Interviewer: Which surface of the target does the binder cover?

Designer: A strand, an adjoining loop and nearby helices of PRTRC system protein E, from a Candidatus Competibacteraceae bacterium. The binder is a nanobody. All structures and outcomes here come from comparing computed models, not from measurement.

Interviewer: The target sequence is: MSLLRDLAACLGVGERLRLELHVEDEDAGVLTLLAQPLLPAAPAGQDADAQRLRAALAHPVCLRGTPEQLDAEGSATLQRYAEQRRALHTAATELAALDTAIQQAQQTVREKRQKATAAPPKPATDPPAPTPAPTDNPDSLF

The starting nanobody is: QVQLQESGGGLVQPGGSLRLSCAASGTVLRLADGGWYRQAPGKERELVASIDWEGDTNYAESVEGRFTISRDNVKNTLYLQMNSLKPEDTAMYYCRDMLFGSWGQGTQVTVSS

Numbering is sequential along each chain, with no antibody scheme. Each nanobody mutant is compared with the template, the best design so far. Does Arg30Lys compromise binding?

Designer: Yes, severely, the prediction says. In CDR1, Arg30 forms a salt bridge with target Glu24, lies against Cys62 and Arg64, and pairs backbones with Cys62. Lysine keeps the charge, yet the mutant cannot be placed reliably, suggesting that positive charge alone is insufficient.

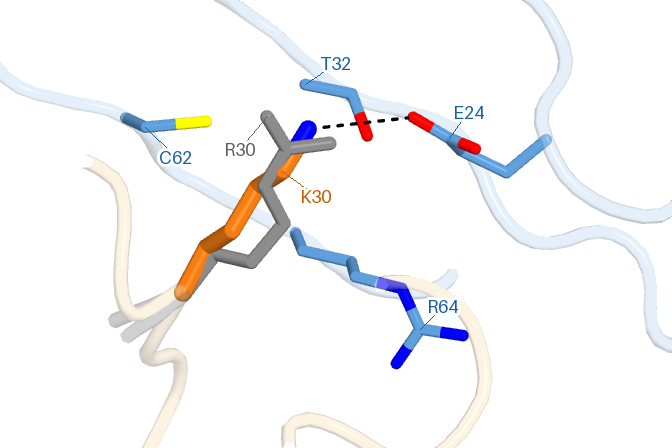
Arg30Lys, with the old side chain gray, the new one orange, and target Glu24, Cys62 and Arg64 blue. These views use one predicted model apiece and draw its polar contacts as dashes; only those that persist from model to model count as bonds in the text.

Interviewer: What does Val28Asn do to the strength of the complex?

Designer: It is predicted to weaken it greatly. Val28, in CDR1, pairs backbones with target Arg64 and rests against Gln69, Leu70 and Glu73. No trustworthy arrangement emerges with asparagine, perhaps because its polar amide is costly to bury.

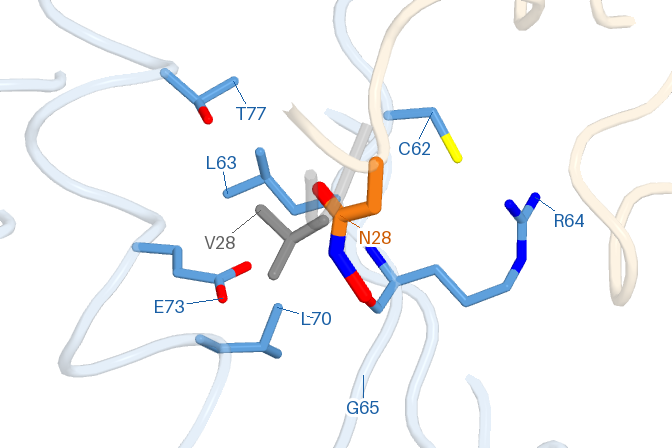
Val28Asn beside target Arg64, Leu70 and Glu73.

Interviewer: How would you categorise Phe100Glu?

Designer: As affinity-reducing, in the model. Phe100, in CDR3, contacts the target's helical Thr77, Arg80, Tyr81 and Gln84. The mutant's placement is uncertain, but a carboxylate probably substitutes poorly for that ring.

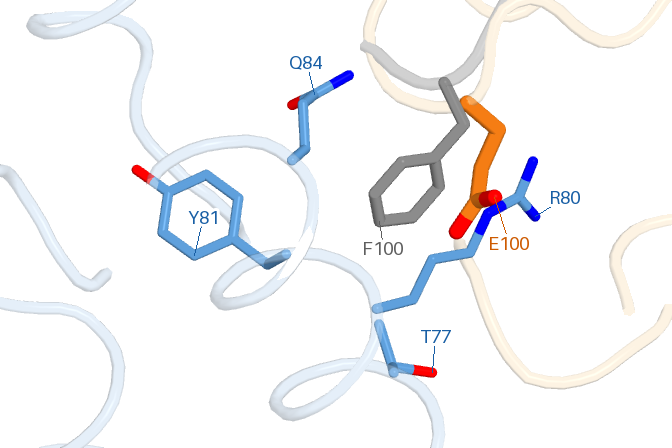
Phe100Glu laid onto the template's pose, with target Thr77, Arg80, Tyr81 and Gln84.

Interviewer: Estimate whether Trp53Pro improves, impairs or maintains binding.

Designer: I expect it to impair binding badly. Trp53, in CDR2, leans on target Pro60, and the mutant has no dependable pose. Proline removes a broad ring and may also distort the loop.

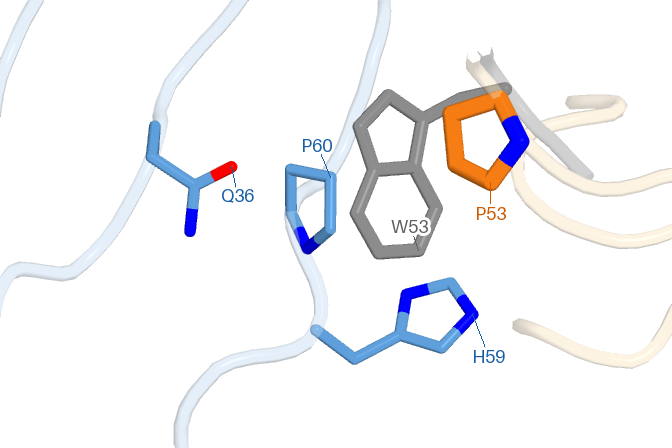
Trp53Pro laid onto the template's pose, with target Gln36, His59 and Pro60.

Interviewer: Does Ala32Leu compromise binding?

Designer: No, it's a predicted improvement, and becomes the template. Ala32, in CDR1, only grazes target Cys62, whereas leucine reaches it properly, plausibly filling a gap. The gain comes even though binder Arg30 loses its salt bridge and nears the target's like-charged Arg64, while binder Leu99 leaves target Val61.

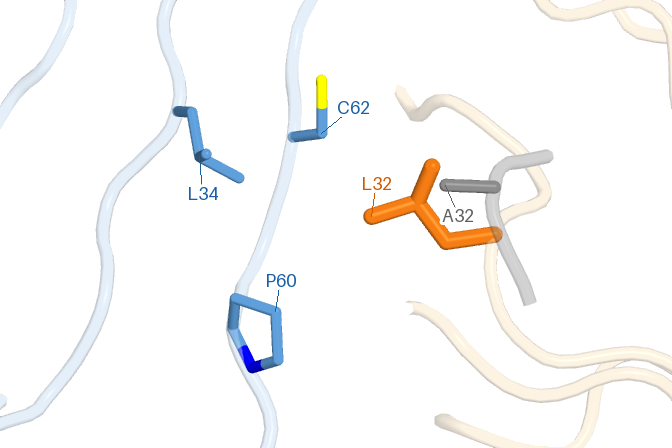
Ala32Leu beside target Leu34, Pro60 and Cys62.

Interviewer: What does Arg30Ile do to the complex?

Designer: It strengthens it in the model, and is carried forward. Isoleucine keeps the backbone bond and the packing against target Cys62 and Arg64, probably with less charge repulsion. The backbones of binder framework residues Asn73 and Val74 gain hydrogen bonds to target Arg64, though binder Leu29 withdraws from target Thr77.

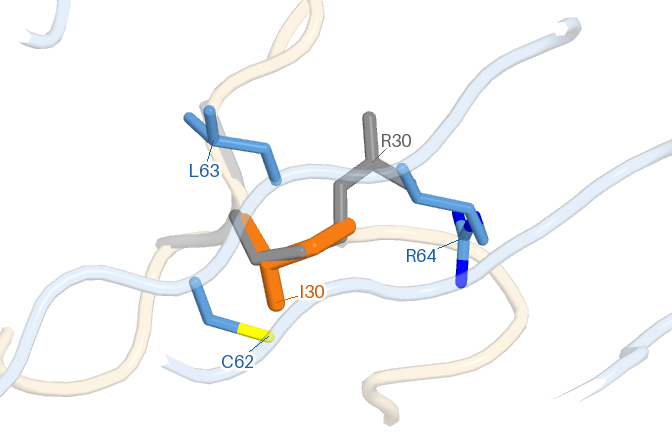
Arg30Ile beside target Cys62, Leu63 and Arg64.

Interviewer: Which category fits Ile30Thr?

Designer: Affinity-reducing, by prediction. Threonine holds on to target Cys62 but no longer lies against Arg64, which also loses its bond to binder Asn73. The smaller, more polar side chain seems to cover too little of the strand.

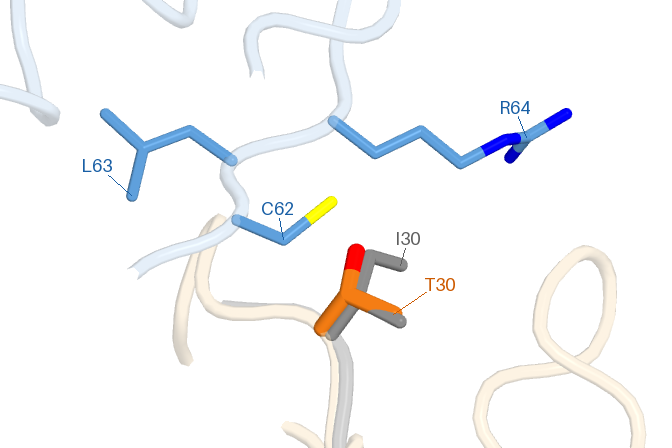
Ile30Thr beside target Cys62, Leu63 and Arg64.

Interviewer: What is your estimate for Val28Ile?

Designer: It is expected to maintain binding, so the template stays. Both residues touch target Leu63, Gln69, Leu70 and Glu73. Isoleucine adds packing against Arg64, with no evident benefit.

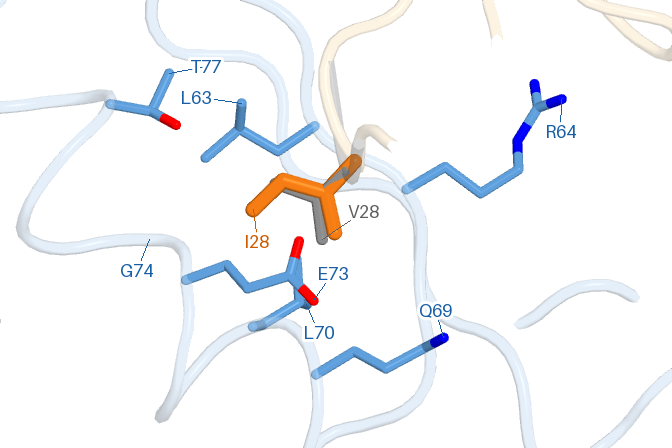
Val28Ile among target Leu63, Arg64, Gln69, Leu70 and Glu73.

Interviewer: Does Val28Ala compromise binding?

Designer: No, it's predicted to match the template, which keeps valine. Alanine retains only target Leu63 and the backbone bond to Arg64, so valine's other contacts look dispensable. Elsewhere, binder Leu29 regains target Thr77, and binder Gln1 loses a hydrogen bond to target Arg80.

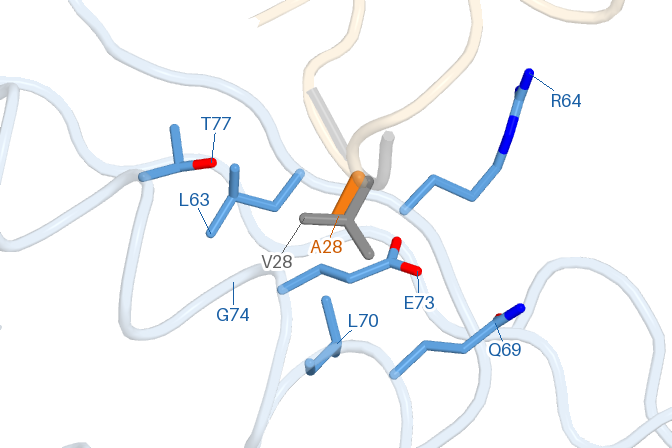
Val28Ala among target Leu63, Arg64, Leu70 and Glu73.

Interviewer: What does Leu99Gln do to the strength of the complex?

Designer: Nothing notable is predicted, and leucine stays. Leu99, in CDR3, touches target His59, Val61 and Tyr81, and its backbone bonds to Gln84. Glutamine trades the Val61 and Tyr81 contacts for hydrogen bonds to His59 and the Pro60 backbone, while binder Leu32 gains packing. The exchanges apparently balance.

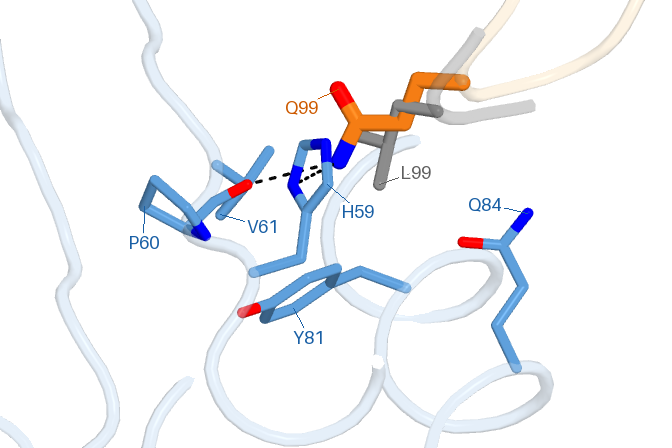
Leu99Gln among target His59, Pro60, Val61 and Tyr81.

Interviewer: How would you classify Leu29His?

Designer: As reducing the computed affinity. Leu29, in CDR1, merely brushes the target's strand and Thr77. Histidine settles against Thr77, but binder Asn73 loses its bond to target Arg64, which may contribute.

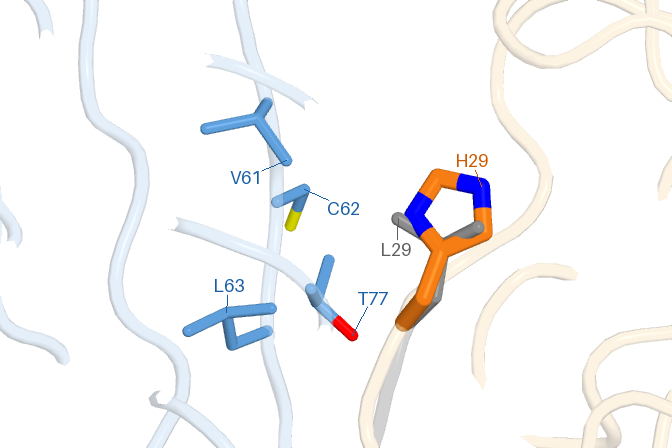
Leu29His near target Val61, Cys62, Leu63 and Thr77.

Interviewer: Estimate the effect of Phe100Trp.

Designer: A large impairment is expected. Tryptophan keeps target Arg80 and Gln84 but loses Thr77 and Tyr81, and binder Leu99 also parts from Tyr81. The larger ring probably cannot seat itself against the helix.

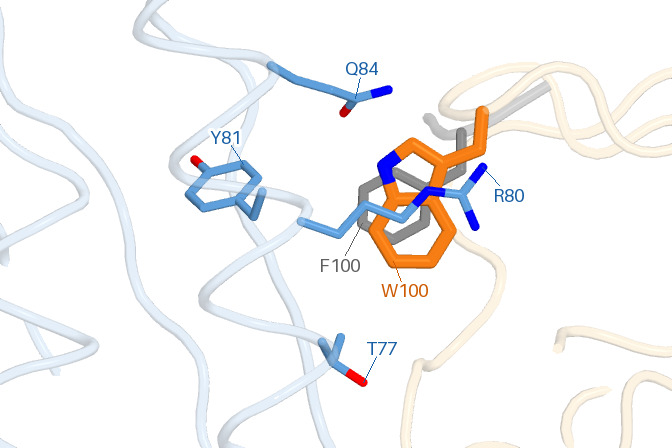
Phe100Trp beside target Thr77, Arg80, Tyr81 and Gln84.

Interviewer: Does Leu99Phe compromise binding?

Designer: No, modelled binding is about level, and the template stands. Phenylalanine gives up target Val61 and adds packing against Gln84 and Leu88. Binder Leu29 and Leu32 gain contacts while Asn73 and Phe100 lose some, so this looks like another even trade.

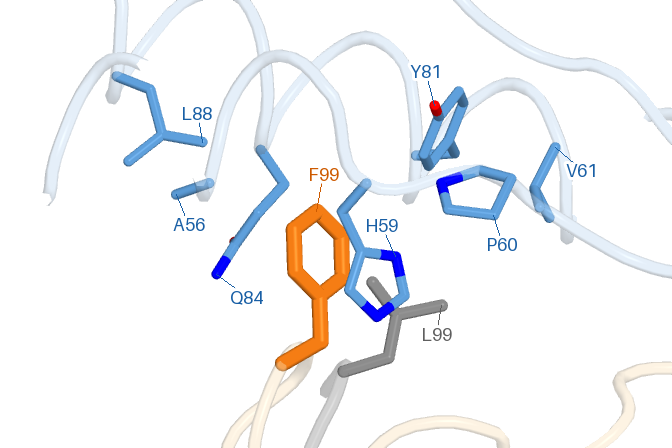
Leu99Phe among target His59, Tyr81, Gln84 and Leu88.

Interviewer: What does Phe100Glu do to the complex on the current template?

Designer: It sharply weakens it in the prediction. Glutamate forms a salt bridge with target Arg80, but the ring's packing disappears, and binder Leu99 loses target Tyr81. A charge pair seems poor compensation for that nonpolar surface.

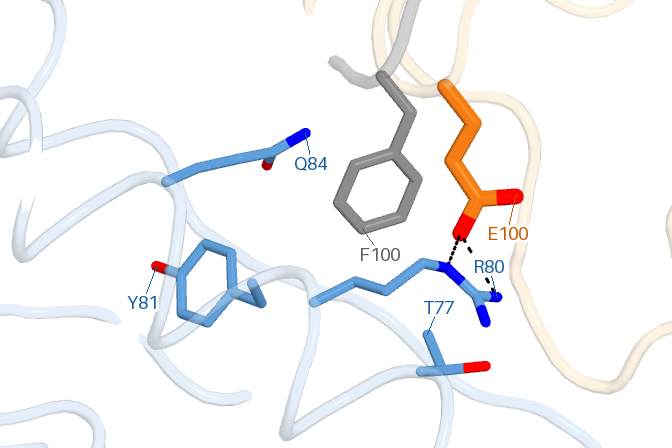
Phe100Glu beside target Thr77, Arg80, Tyr81 and Gln84.

Interviewer: Categorise Asp33Ser.

Designer: Affinity-enhancing, as computed, and it joins the template. At this CDR1 position, both residues touch target His59 and hydrogen-bond to it, so the contacts don't explain the gain.

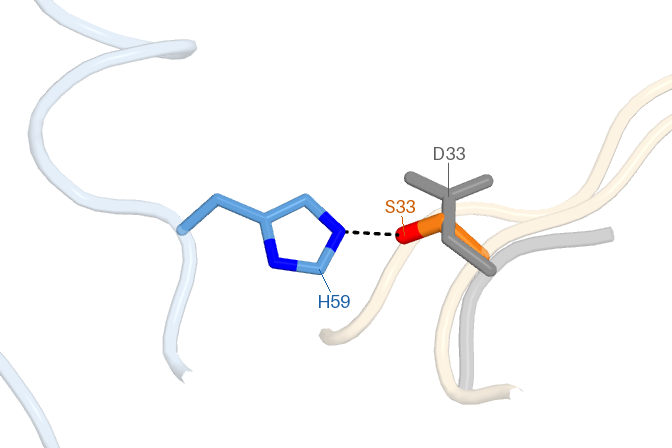
Asp33Ser beside target His59.

Interviewer: Would Val28Trp improve, impair or maintain binding?

Designer: It is predicted to impair it. The backbone pairing with target Arg64 survives, but packing against Leu63, Arg64 and Leu70 goes, along with a backbone bond to Glu73. The binder shifts, suggesting that tryptophan is too bulky.

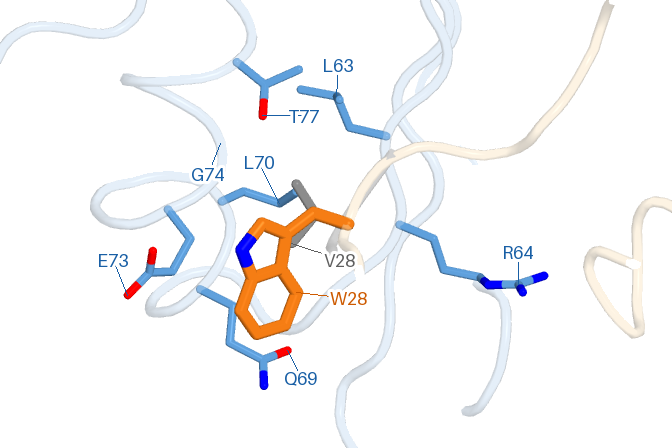
Val28Trp among target Leu63, Arg64, Gln69, Leu70 and Glu73.

Interviewer: Does Phe100Val compromise binding?

Designer: Yes, according to the model. Valine touches target Arg80 but misses Thr77 and Tyr81, and binder Leu99 loses its backbone bond to target Gln84. Though nonpolar, valine is probably too short.

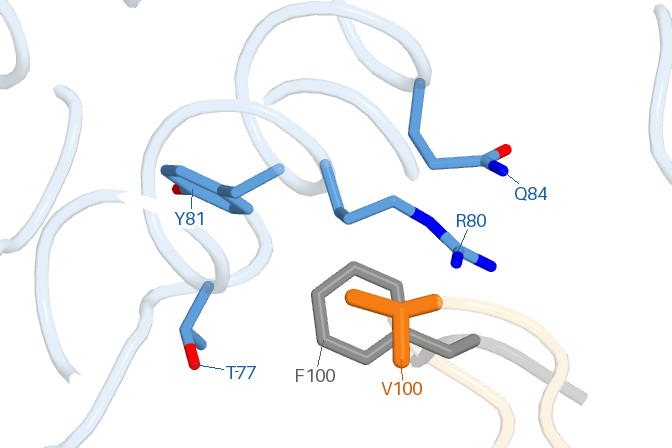
Phe100Val beside target Thr77, Arg80, Tyr81 and Gln84.

Interviewer: What does Phe100Tyr do to the strength of the complex?

Designer: It weakens the modelled complex. Tyrosine keeps target Arg80 and Tyr81 and adds Gln84, but replaces packing against Thr77 with a hydrogen bond to its backbone. Accommodating the hydroxyl may cost more than that bond returns.

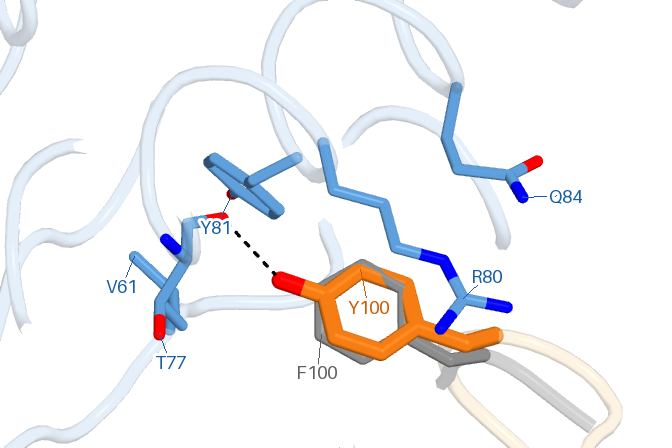
Phe100Tyr beside target Thr77, Arg80, Tyr81 and Gln84.

Interviewer: Which design comes out best overall?

Designer: Arg30Ile/Ala32Leu/Asp33Ser, which has a confidently modelled interface and is predicted to bind far better than the starting nanobody.

Its sequence is: QVQLQESGGGLVQPGGSLRLSCAASGTVLILLSGGWYRQAPGKERELVASIDWEGDTNYAESVEGRFTISRDNVKNTLYLQMNSLKPEDTAMYYCRDMLFGSWGQGTQVTVSS

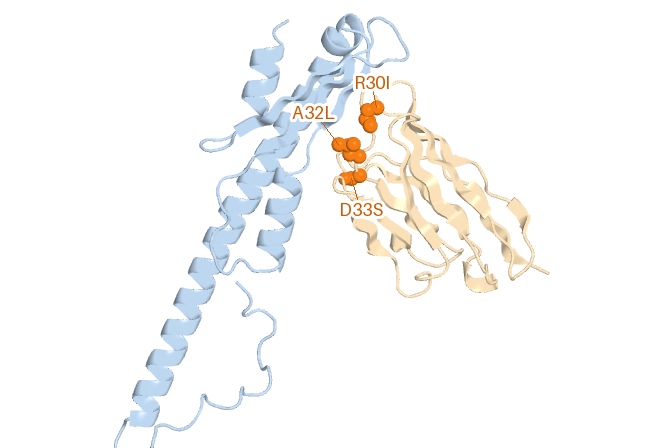
The whole final complex, with the target pale blue, the binder pale orange and the Arg30Ile/Ala32Leu/Asp33Ser side chains as orange spheres.

Interviewer: So what does this target want from a binder?

Designer: The predictions favor a CDR1 that pairs backbones with the target's strand, through binder positions 28 and 30. Position 28 suits a small or medium nonpolar side chain, rather than asparagine or tryptophan. Isoleucine does best at 30, covering target Cys62 and Arg64 without a positive charge. Leucine is favored at 29 and 32, and serine over aspartate at 33.

Beyond CDR1, they favor keeping binder Trp53 against target Pro60, although only proline is compared with it. Binder position 99 is permissive, accepting leucine, glutamine or phenylalanine. Position 100 is strict: the models prefer phenylalanine against target Thr77, Arg80 and Tyr81, and argue against a larger ring, a shorter side chain, an added hydroxyl or a negative charge, even when the replacement brings a new hydrogen bond or salt bridge.